The binder covered a patch of the bacterial decarboxylase NovR made up of a short exposed strand, the loops around it and part of the N-terminal segment. It was a 126-residue nanobody (VHH), numbered here sequentially along the chain, as is the target. All structures were computed, and each change in binding reflects how a structure predictor rated that variant's interface, with nothing measured.

Target: MNANVDNLRDIPSLRHQAGESEWTARVDLAAAYRLAHEYGWADSIYNHISMRVPDEPNYFLIKAHELLYNEVSASNLVKVDMTQKDVDESVHVNRPGFTLHGGLLKDRKDVNCCYHTHIPACIAVANQTDGLLPVSQTAMRFIGDIGYHDYEGITENLEERTRIASNIGDKNVLLMRNHGVVTCGKSVRDAFVRMRDIADACELQLRLQATGAKFSLPSEEVLKTYKAQRKSHDSGRGSADWPGFLRRLDQIDPSYKD

Starting nanobody: QVQLVESGGGLVQAGGSLRLSCAVSGRTGSIFSMGWFRQAPGKEREFVAGISAKGRATYVADSAKGRFTISRDNAKNSVYLQMDSLKPEDTALYYCAAGVIIWARINTDPKHYNYWGQGTQVTVSS

This is the structural model for those sequences.
């Protein structure tokens, strides 16, 4: 048993020590880790979800490296100064986690949550030459909003951070070839919904391709029509189901709110 | 109630050594990251050294690097600052501080520490 894990599970609640907006962000981020566990998206202790601290925009919250996703709580999240040059002295956040998440949040002021997984369907589609195709209405929501990044090894290099920033640009999804997927959001809820939807879109594409049959794709004109329609239909979307997810987590294990 | 009590200060000649102690009471001290800060007359409080809750990570300010060592004994709820090769510039009131937030790196900003001791005076004569 790792002594650091025992310490992180025994800490007192920060509910009355953190500011109200930070506490709300901590609860939402912890819930996202528990939902990732429930969806089977966790890869042992690896990968991360990160959230910018409201009111302190140079700081972000992230899972301690040594914790499993179902061990995360609002209080045991690690606070990180994204202006630090390196995390070699950190005991709780590894260099790949700091490089990817710190870099994206530092470069993108409009992004408050970065969500990274190794979902197999997303890896498989990322590895295809054409990437995600507009094979469903869900997939069409991402067309024009996906960056692609070639594999460069384990993400520890600050120079790779610059290339990741260039490849994602102002988009909200990065398909990392041979590696995984990142979604960005203005909130934890927003990044989570994007992760679920990109995973579903990639899964459907793989199922269609597995048939060996030719399949239909919409024309460029139809995609332009859909894009225009989506702009008028997307206001207020994406947050209605979050309370339901939290009620489900409360029934399973409410300790994410500790 | 959480209380921090510093001890071990005093008068020492330049080049000498002192060991400061900070006793934590009211809650188990091993749940806190701990820091030492100092304040010379007419100056702002400055970070000296910090240590994580389990003692696995430490950080020492550049002005004290190589001369000061921070440690902790969680069985005794105590934190120590070993100060060697003392200089007159080290003369200050030394404070122990405790923080409850988990940081990726030892935090040096006094605003991020929740509990403070009363301080112990260190005076280094030339």
């Amino acid at each position: 048993m790792n002594a650091n894990v025992d310490n992180l599970r025994d800490i007192p609640s920060l509910r009355h020590q953190a500011g109200e907006s930070e506490w709300t962000a901590r609860v939402d981020l912890a819930a996202a880790y528990r939902l990732a566990h429930e969806y089977g998206w966790a890869d042992s202790i690896y990968n991360h979800i990160s959230m910018r601290v409201p009111d302190e925009p140079n700081y972000f919250l992230i899972k301690a490296h040594e914790l499993l996703y179902n061990e995360v709580s609002a209080s045991n999240l690690v606070k990180v100064d994204m202006t630090q040059k390196d995390v070699d002295e950190s005991v709780h956040v590894n260099r790949p986690g700091f490089t990817l998440h710190g870099g994206l949040l530092k470069d993108r002021k409009d992004v408050n949550c970065c969500y990274h997984t190794h979902i197999p369907a997303c890896i498989a589609v990322a590895n295809q030459t054409d990437g995600l195709l507009p094979v469903s209405q869900t997939a069409m929501r991402f067309i024009g909003d996906i960056g692609y990044h070639d594999y460069e090894g384990i993400t520890e290099n600050l120079e790779e951070r610059t290339r990741i920033a260039s490849n994602i640009g102002d988009k909200n999804v990065l398909l990392m070839r041979n590696h995984g997927v990142v979604t960005c959001g203005k909130s934890v809820r927003d990044a989570f919904v994007r992760m679920r939807d990109i995973a579903d879109a990639c899964e459907l594409q793989l199922r269609l391709q597995a048939t060996g049959a030719k399949f239909s794709l919409p024309s460029e004109e139809v995609l332009k029509t859909y894009k225009a329609q989506r702009k008028s239909h997307d206001s207020g979307r994406g947050s209605a189901d979050w309370p339901g997810f939290l009620r489900r987590l409360d029934q399973i294990d409410p300790s994410y709110k500790d | 109630q959480v209380q921090l009590v510093e001890s071990g200060g005093g008068l020492v000649q330049a080049g000498g050594s002192l060991r400061l102690s900070c006793a934590v009471s009211g809650r188990t001290g091993s749940i806190f990251s701990m820091g030492w800060f100092r304040q010379a007359p007419g100056k702002e409080r400055e970070f000296v050294a910090g240590i994580s809750a389990k003692g696995r990570a430490t950080y020492v300010a550049d002005s004290a690097k190589g001369r000061f060592t921070i440690s902790r004994d969680n069985a005794k709820n105590s934190v120590y600052l070993q100060m060697d090769s003392l200089k007159p510039e080290d003369t200050a009131l030394y404070y122990c501080a405790a923080g409850v937030i988990i940081w990726a790196r030892i935090n040096t900003d006094p605003k991020h520490y929740n509990y403070w001791g009363q301080g112990t005076q260190v005076t280094v004569s030339s």

At the start, CDR3 made most of the contacts. Binder I102 and A104 formed backbone hydrogen bonds with K79 in the target's strand, while V100 and I101 lay against target L14, W103 against target Y59 and K79, and R105 against target Q84. In CDR1, R27 rested on target P12.

### Step 1: positions 53 and 102

With A53G/I102V, the modelled interface improved greatly. In CDR3, V102 kept the backbone bond to target K79 and the packing on V78 and H92, but exchanged N76 for L8. G53 in CDR2 only grazed target D6. The pose shifted, bringing binder S30 onto target P12 and F32 onto I11, and giving A104 a backbone bond to V91. Smaller side chains may have let the loops settle, though neither mutation was tested alone. This became the best design so far.

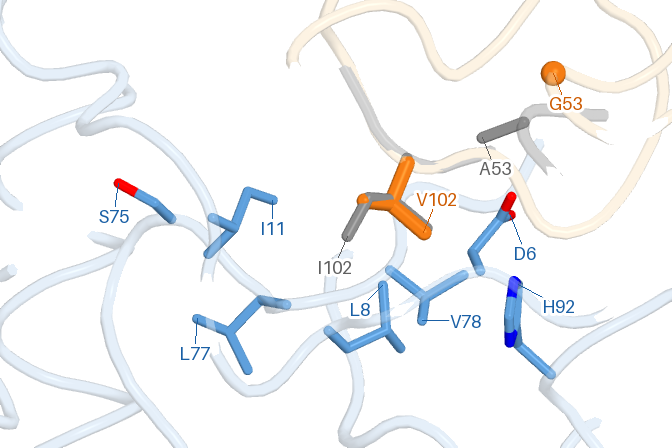
I102V and A53G near target D6, L8, V78 and H92, with old side chains in gray, new ones in orange and target residues in blue. Here and below, any dashes link polar atoms that lie close in one sampled model; a bond that most other predictions lack is treated as absent in the text.

### Step 2: positions 32, 102, 105 and 115

F32L/V102L/R105Q/Y115G was far less likely to bind, by the model. Binder L32 lost the phenylalanine's packing on target D6, L8 and I11, and Q105 replaced a salt bridge to target E89 with hydrogen bonds to the D81 and D86 backbone. L102 still paired with target K79, and Y115 had contributed little contact. The pose moved, undoing the S30 and A104 gains of step 1. The mutations were dropped.

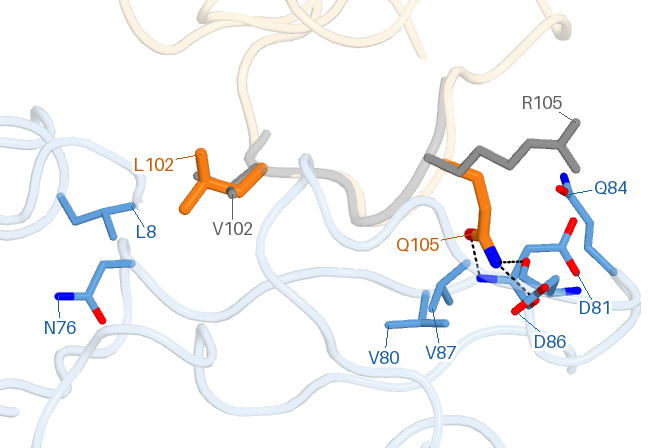
V102L and R105Q with target L8, N76, D81, Q84 and D86.

### Step 3: positions 32 and 112

The modelled interface deteriorated with F32V/H112E, and neither was kept. Binder V32 reached only target I11. H112 in CDR3 had hydrogen-bonded to target E56 and packed on Y59, whereas E112 put one negative charge beside another. Repulsion and lost packing are both plausible causes.

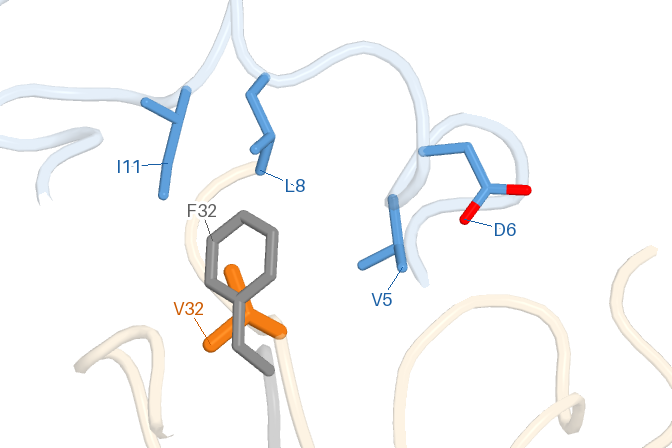
F32V beside target V5, D6, L8 and I11.

### Step 4: positions 30, 32, 56 and 105

By the model, S30G/F32L/R56K/R105W was less likely to bind and was set aside. Binder G30 hardly reached target P12, L32 kept only I11, and position 56 in CDR2 stayed marginal. W105 spread across target V80, Q84, V87, E89, S90 and F98 but could not form arginine's salt bridge. That broader packing did not make up for the combined losses.

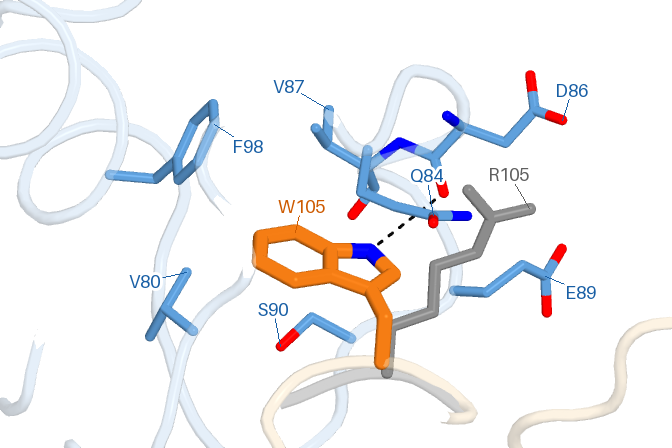
R105W among target V80, Q84, V87, E89, S90 and F98.

### Step 5: positions 54 and 100

K54L/V100G made the modelled interface deteriorate sharply, leaving no reliable pose, and was discarded. Binder K54 had lain against target N4 and D6, and V100 against L14 and Q17. Leucine is a poor partner for those polar N-terminal residues, and glycine removes packing while loosening a loop, so either could have been responsible.

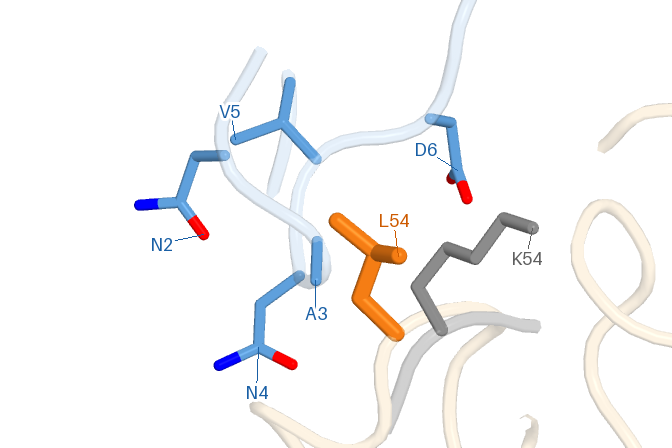
K54L near target N2, N4 and D6, with the variant laid onto the earlier design's pose.

### Step 6: positions 30 and 104

S30G/A104I was much less likely to bind, by the model, which could not place it with confidence. Binder S30 had rested on target P12. A104 had sat against target V80 and V93 with its backbone bonded to K79 and V91, where a branched side chain may have been too large. The step 1 design stayed.

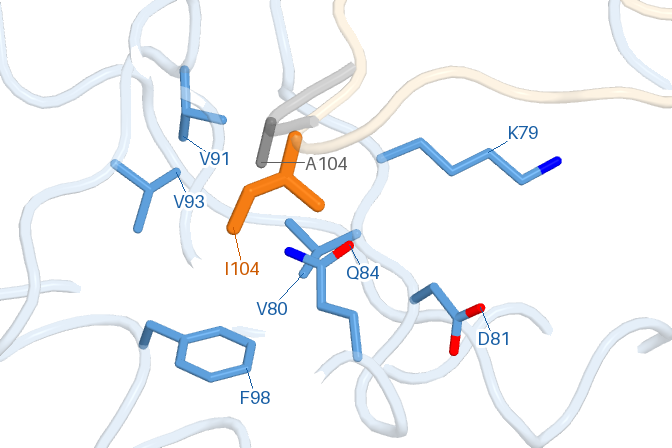
A104I among target K79, V80, V91 and V93.

### Step 7: positions 30 and 59

After S30F/Y59T, the modelled interface deteriorated badly, so neither went forward. Binder F30 packed on target P12 just as serine had, and the binder's own Y59, in CDR2, gave up only a faint contact with target E89. The contacts do not explain so large a decline.

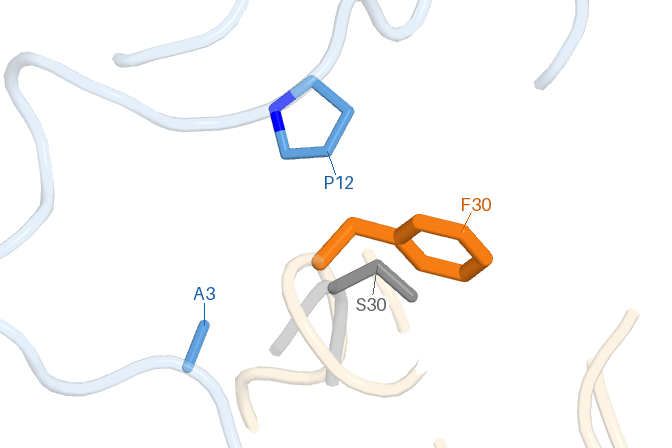
S30F next to target A3 and P12.

### Step 8: positions 33, 54, 100 and 103

S33A/K54N/V100L/W103F was more likely to bind, by the model. Binder N54 hydrogen-bonded to target D6, where lysine had only packed. L100 kept target L14 and Q17, F103 kept Y59 and K79, and position 33 in CDR1 remained out of contact. As the pose shifted, binder F32 moved from target I11 to H92, and N107 found a hydrogen bond to target Y59. No single mutation can be credited, and all four entered the best design so far.

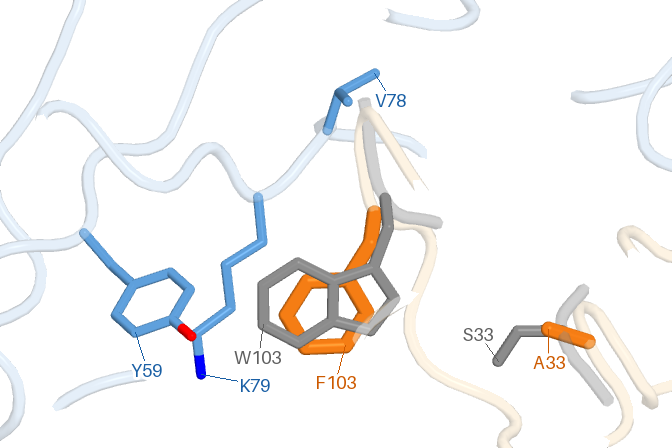
W103F and S33A, with target Y59, V78 and K79.

### Step 9: positions 105 and 109

With R105K/D109P, the modelled interface deteriorated. Binder R105 had by now formed salt bridges with target D86 and E89. Lysine kept D86 and also bonded to its backbone, but lost E89. P109 in CDR3 only brushed target Y59, and the new F32 and N107 contacts of step 8 disappeared. The pair was not adopted.

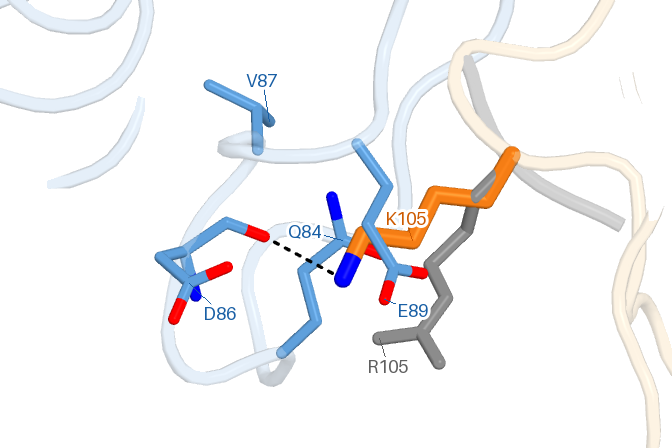
R105K facing target Q84, D86, V87 and E89.

### Step 10: positions 54 and 100

The model rated N54W/L100N far less likely to bind, and it was dropped. Binder W54 packed on target N2 in place of the hydrogen bond to D6. N100 hydrogen-bonded to target Q17 but left L14, probably a poor trade next to a hydrophobic side chain. Binder R105 also lost its salt bridge to target E89.

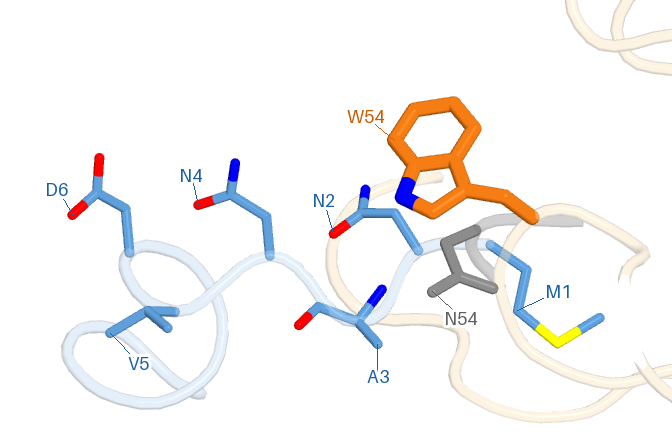
N54W beside target N2, N4 and D6.

### Step 11: positions 100 and 103

L100M/F103Y caused a large deterioration of the modelled interface. Binder M100 kept target L14 but swapped Q17 for P12, while Y103 had the same partners as phenylalanine. These conservative changes came with a shifted pose that broke binder K111's salt bridge to target E56 and the F32 and N107 contacts. Which one drove the shift is unclear, and neither was retained.

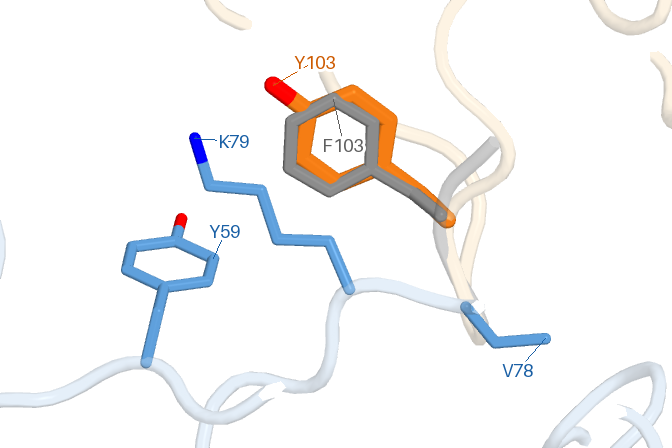
F103Y against target Y59, V78 and K79.

### Step 12: positions 28 and 105

T28V/R105I was far less likely to bind, by the model. Binder V28 in CDR1 only skimmed target N7 and P12. I105 lost the salt bridges to target D86 and E89 and scarcely reached Q84, suggesting that a short hydrocarbon suits this acidic loop poorly. The pose moved too, pulling binder S30 off target P12. The step 8 design stood.

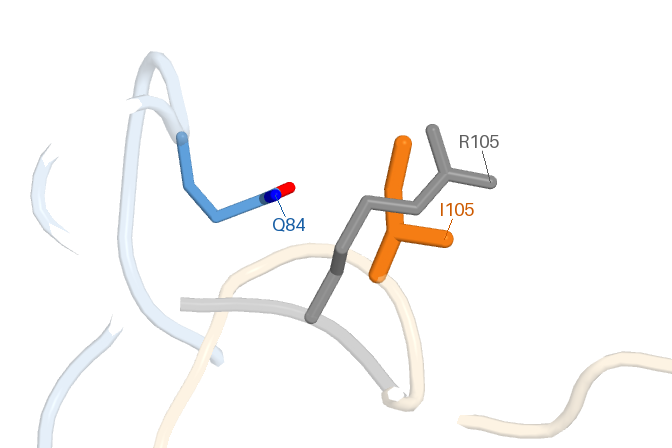
R105I near target Q84, with the old binder laid onto the new pose.

### Step 13: positions 105 and 107

With R105K/N107P, the modelled interface improved. Binder K105 packed on target Q84 and V87 and engaged both the charge and the backbone of D86. P107 gave up the hydrogen bond to target Y59, and binder A104 exchanged its bond to V91 for one to S90. Since R105K also appeared in step 9, the accompanying mutation mattered, and proline at 107 may have stiffened CDR3 in a useful shape. Both mutations joined the best design so far.

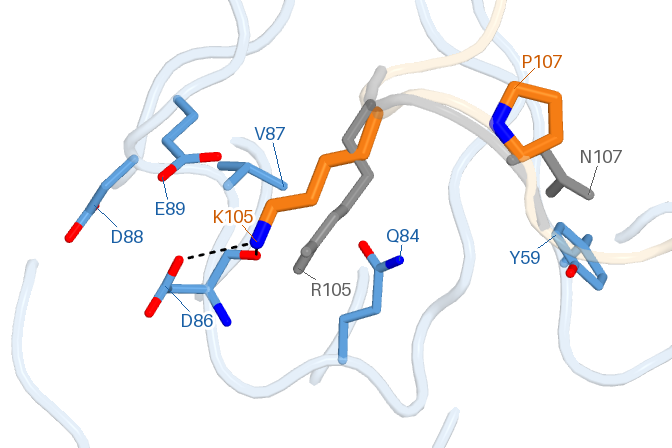
R105K and N107P with target Y59, Q84, D86, V87 and E89.

### Step 14: positions 53, 101, 102 and 111

The modelled interface deteriorated steeply with G53V/I101N/V102W/K111R, and all were rejected. Binder N101 kept only glancing contacts where isoleucine had packed on target L14, Q17 and K79, and R111 lost the salt bridge to E56. V53 reached target M1 and W102 added I11 and H92, but binder L100 came off L14 and A104 off S90 and V93. Extra bulk may have displaced the loop.

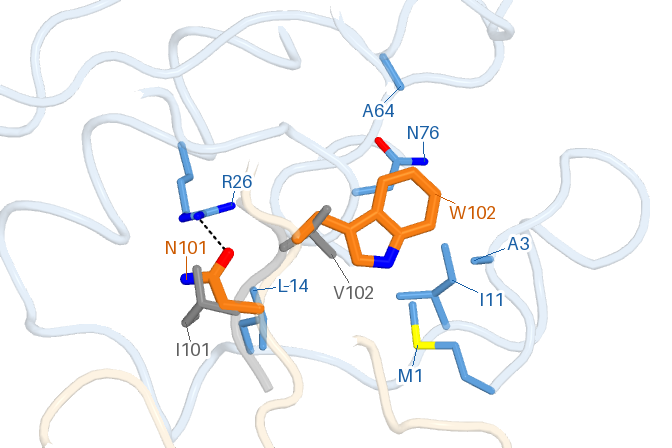
V102W and I101N with target I11, L14, R26 and N76.

### Step 15: positions 53 and 103

By the model, G53N/F103L was much less likely to bind, so it was not kept. Binder N53 made no lasting contact. L103 held target K79 but lost Y59, which an aromatic ring probably reaches more easily. Nearby, binder I101 left target Q17, and A104 lost S90 and V93 while regaining V91.

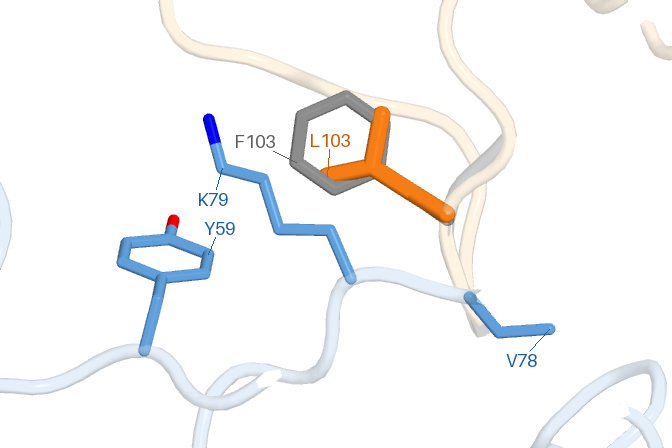
F103L facing target Y59, V78 and K79.

### Step 16: positions 32 and 104

F32I/A104G made the modelled interface deteriorate and was dropped. Binder position 32 was peripheral both before and after. G104 retained its backbone bonds to target K79 and S90 but lost the packing on V80 and V93, and binder L100, I101 and K105 also shed contacts. Alanine's methyl group may have helped seat the loop.

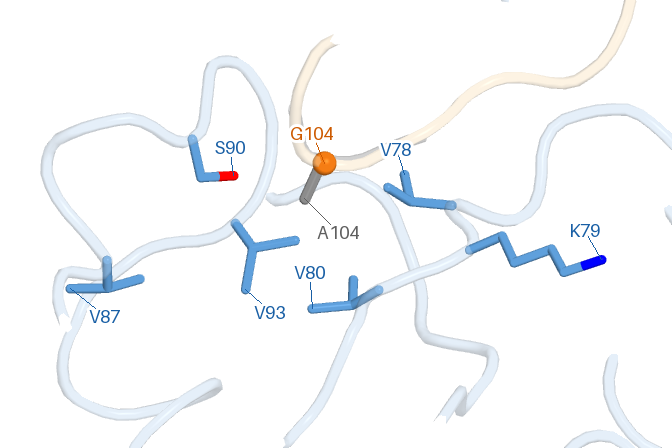
A104G among target K79, V80, S90 and V93.

### Step 17: positions 103 and 104

F103I/A104L was far less likely to bind, by the model, and was discarded. Binder I103 lost target Y59, as leucine had. L104 packed more widely, adding target V78 and V87, but neighbouring K105 lost its hold on D86 and V87. The larger side chain may have crowded the lysine out.

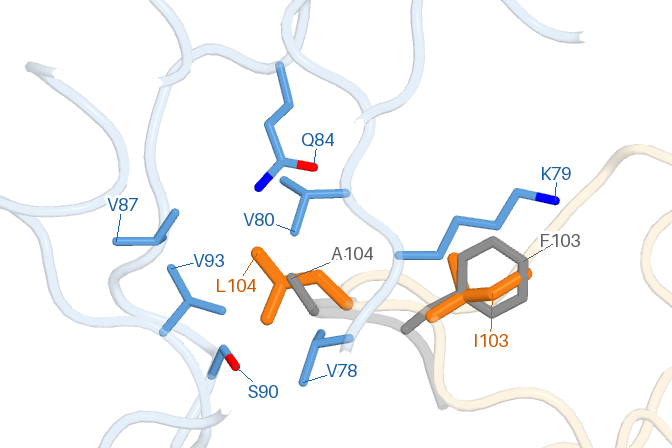
A104L and F103I with target V78, K79, V80, V87 and V93.

### The resulting design

The best design overall came from step 13 and carried S33A/A53G/K54N/V100L/I102V/W103F/R105K/N107P. By the model, it was far more likely to bind than the starting nanobody, and its interface was predicted with confidence.

Final nanobody: QVQLVESGGGLVQAGGSLRLSCAVSGRTGSIFAMGWFRQAPGKEREFVAGISGNGRATYVADSAKGRFTISRDNAKNSVYLQMDSLKPEDTALYYCAAGLIVFAKIPTDPKHYNYWGQGTQVTVSS

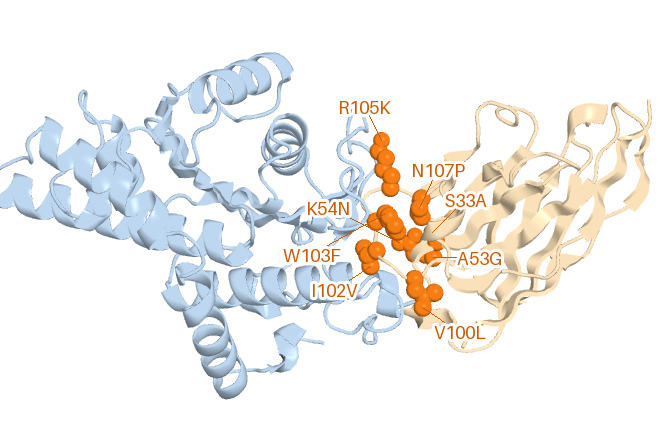
The whole final complex, with the target in pale blue, the binder in pale orange and the side chains that differ from the start as orange spheres.

### What the target wants

The predictions favor a CDR3 that pairs with target K79 through the backbone of binder positions 102 and 104, with compact side chains at both: valine against target L8 and V78, and alanine against V80 and V93. They favor aliphatic residues at 100 and 101 over target L14, phenylalanine at 103 against target Y59 and K79, and a positive charge at 105 for the acidic loop around D86, best as lysine together with P107. At the edges, binder K111 and H112 complement target E56, N114 hydrogen-bonds to Q17, and S30 rests on P12.

Because mutations always came in groups, the cautions are inferences. The predictions argue against extra bulk at 102 or 104, glycine at 100 or 104, polar residues at 100 or 101, a non-aromatic or tyrosine at 103, a neutral 105, an acid facing target E56, and replacing binder F32. Added packing at one position repeatedly failed to pay for contacts lost around it.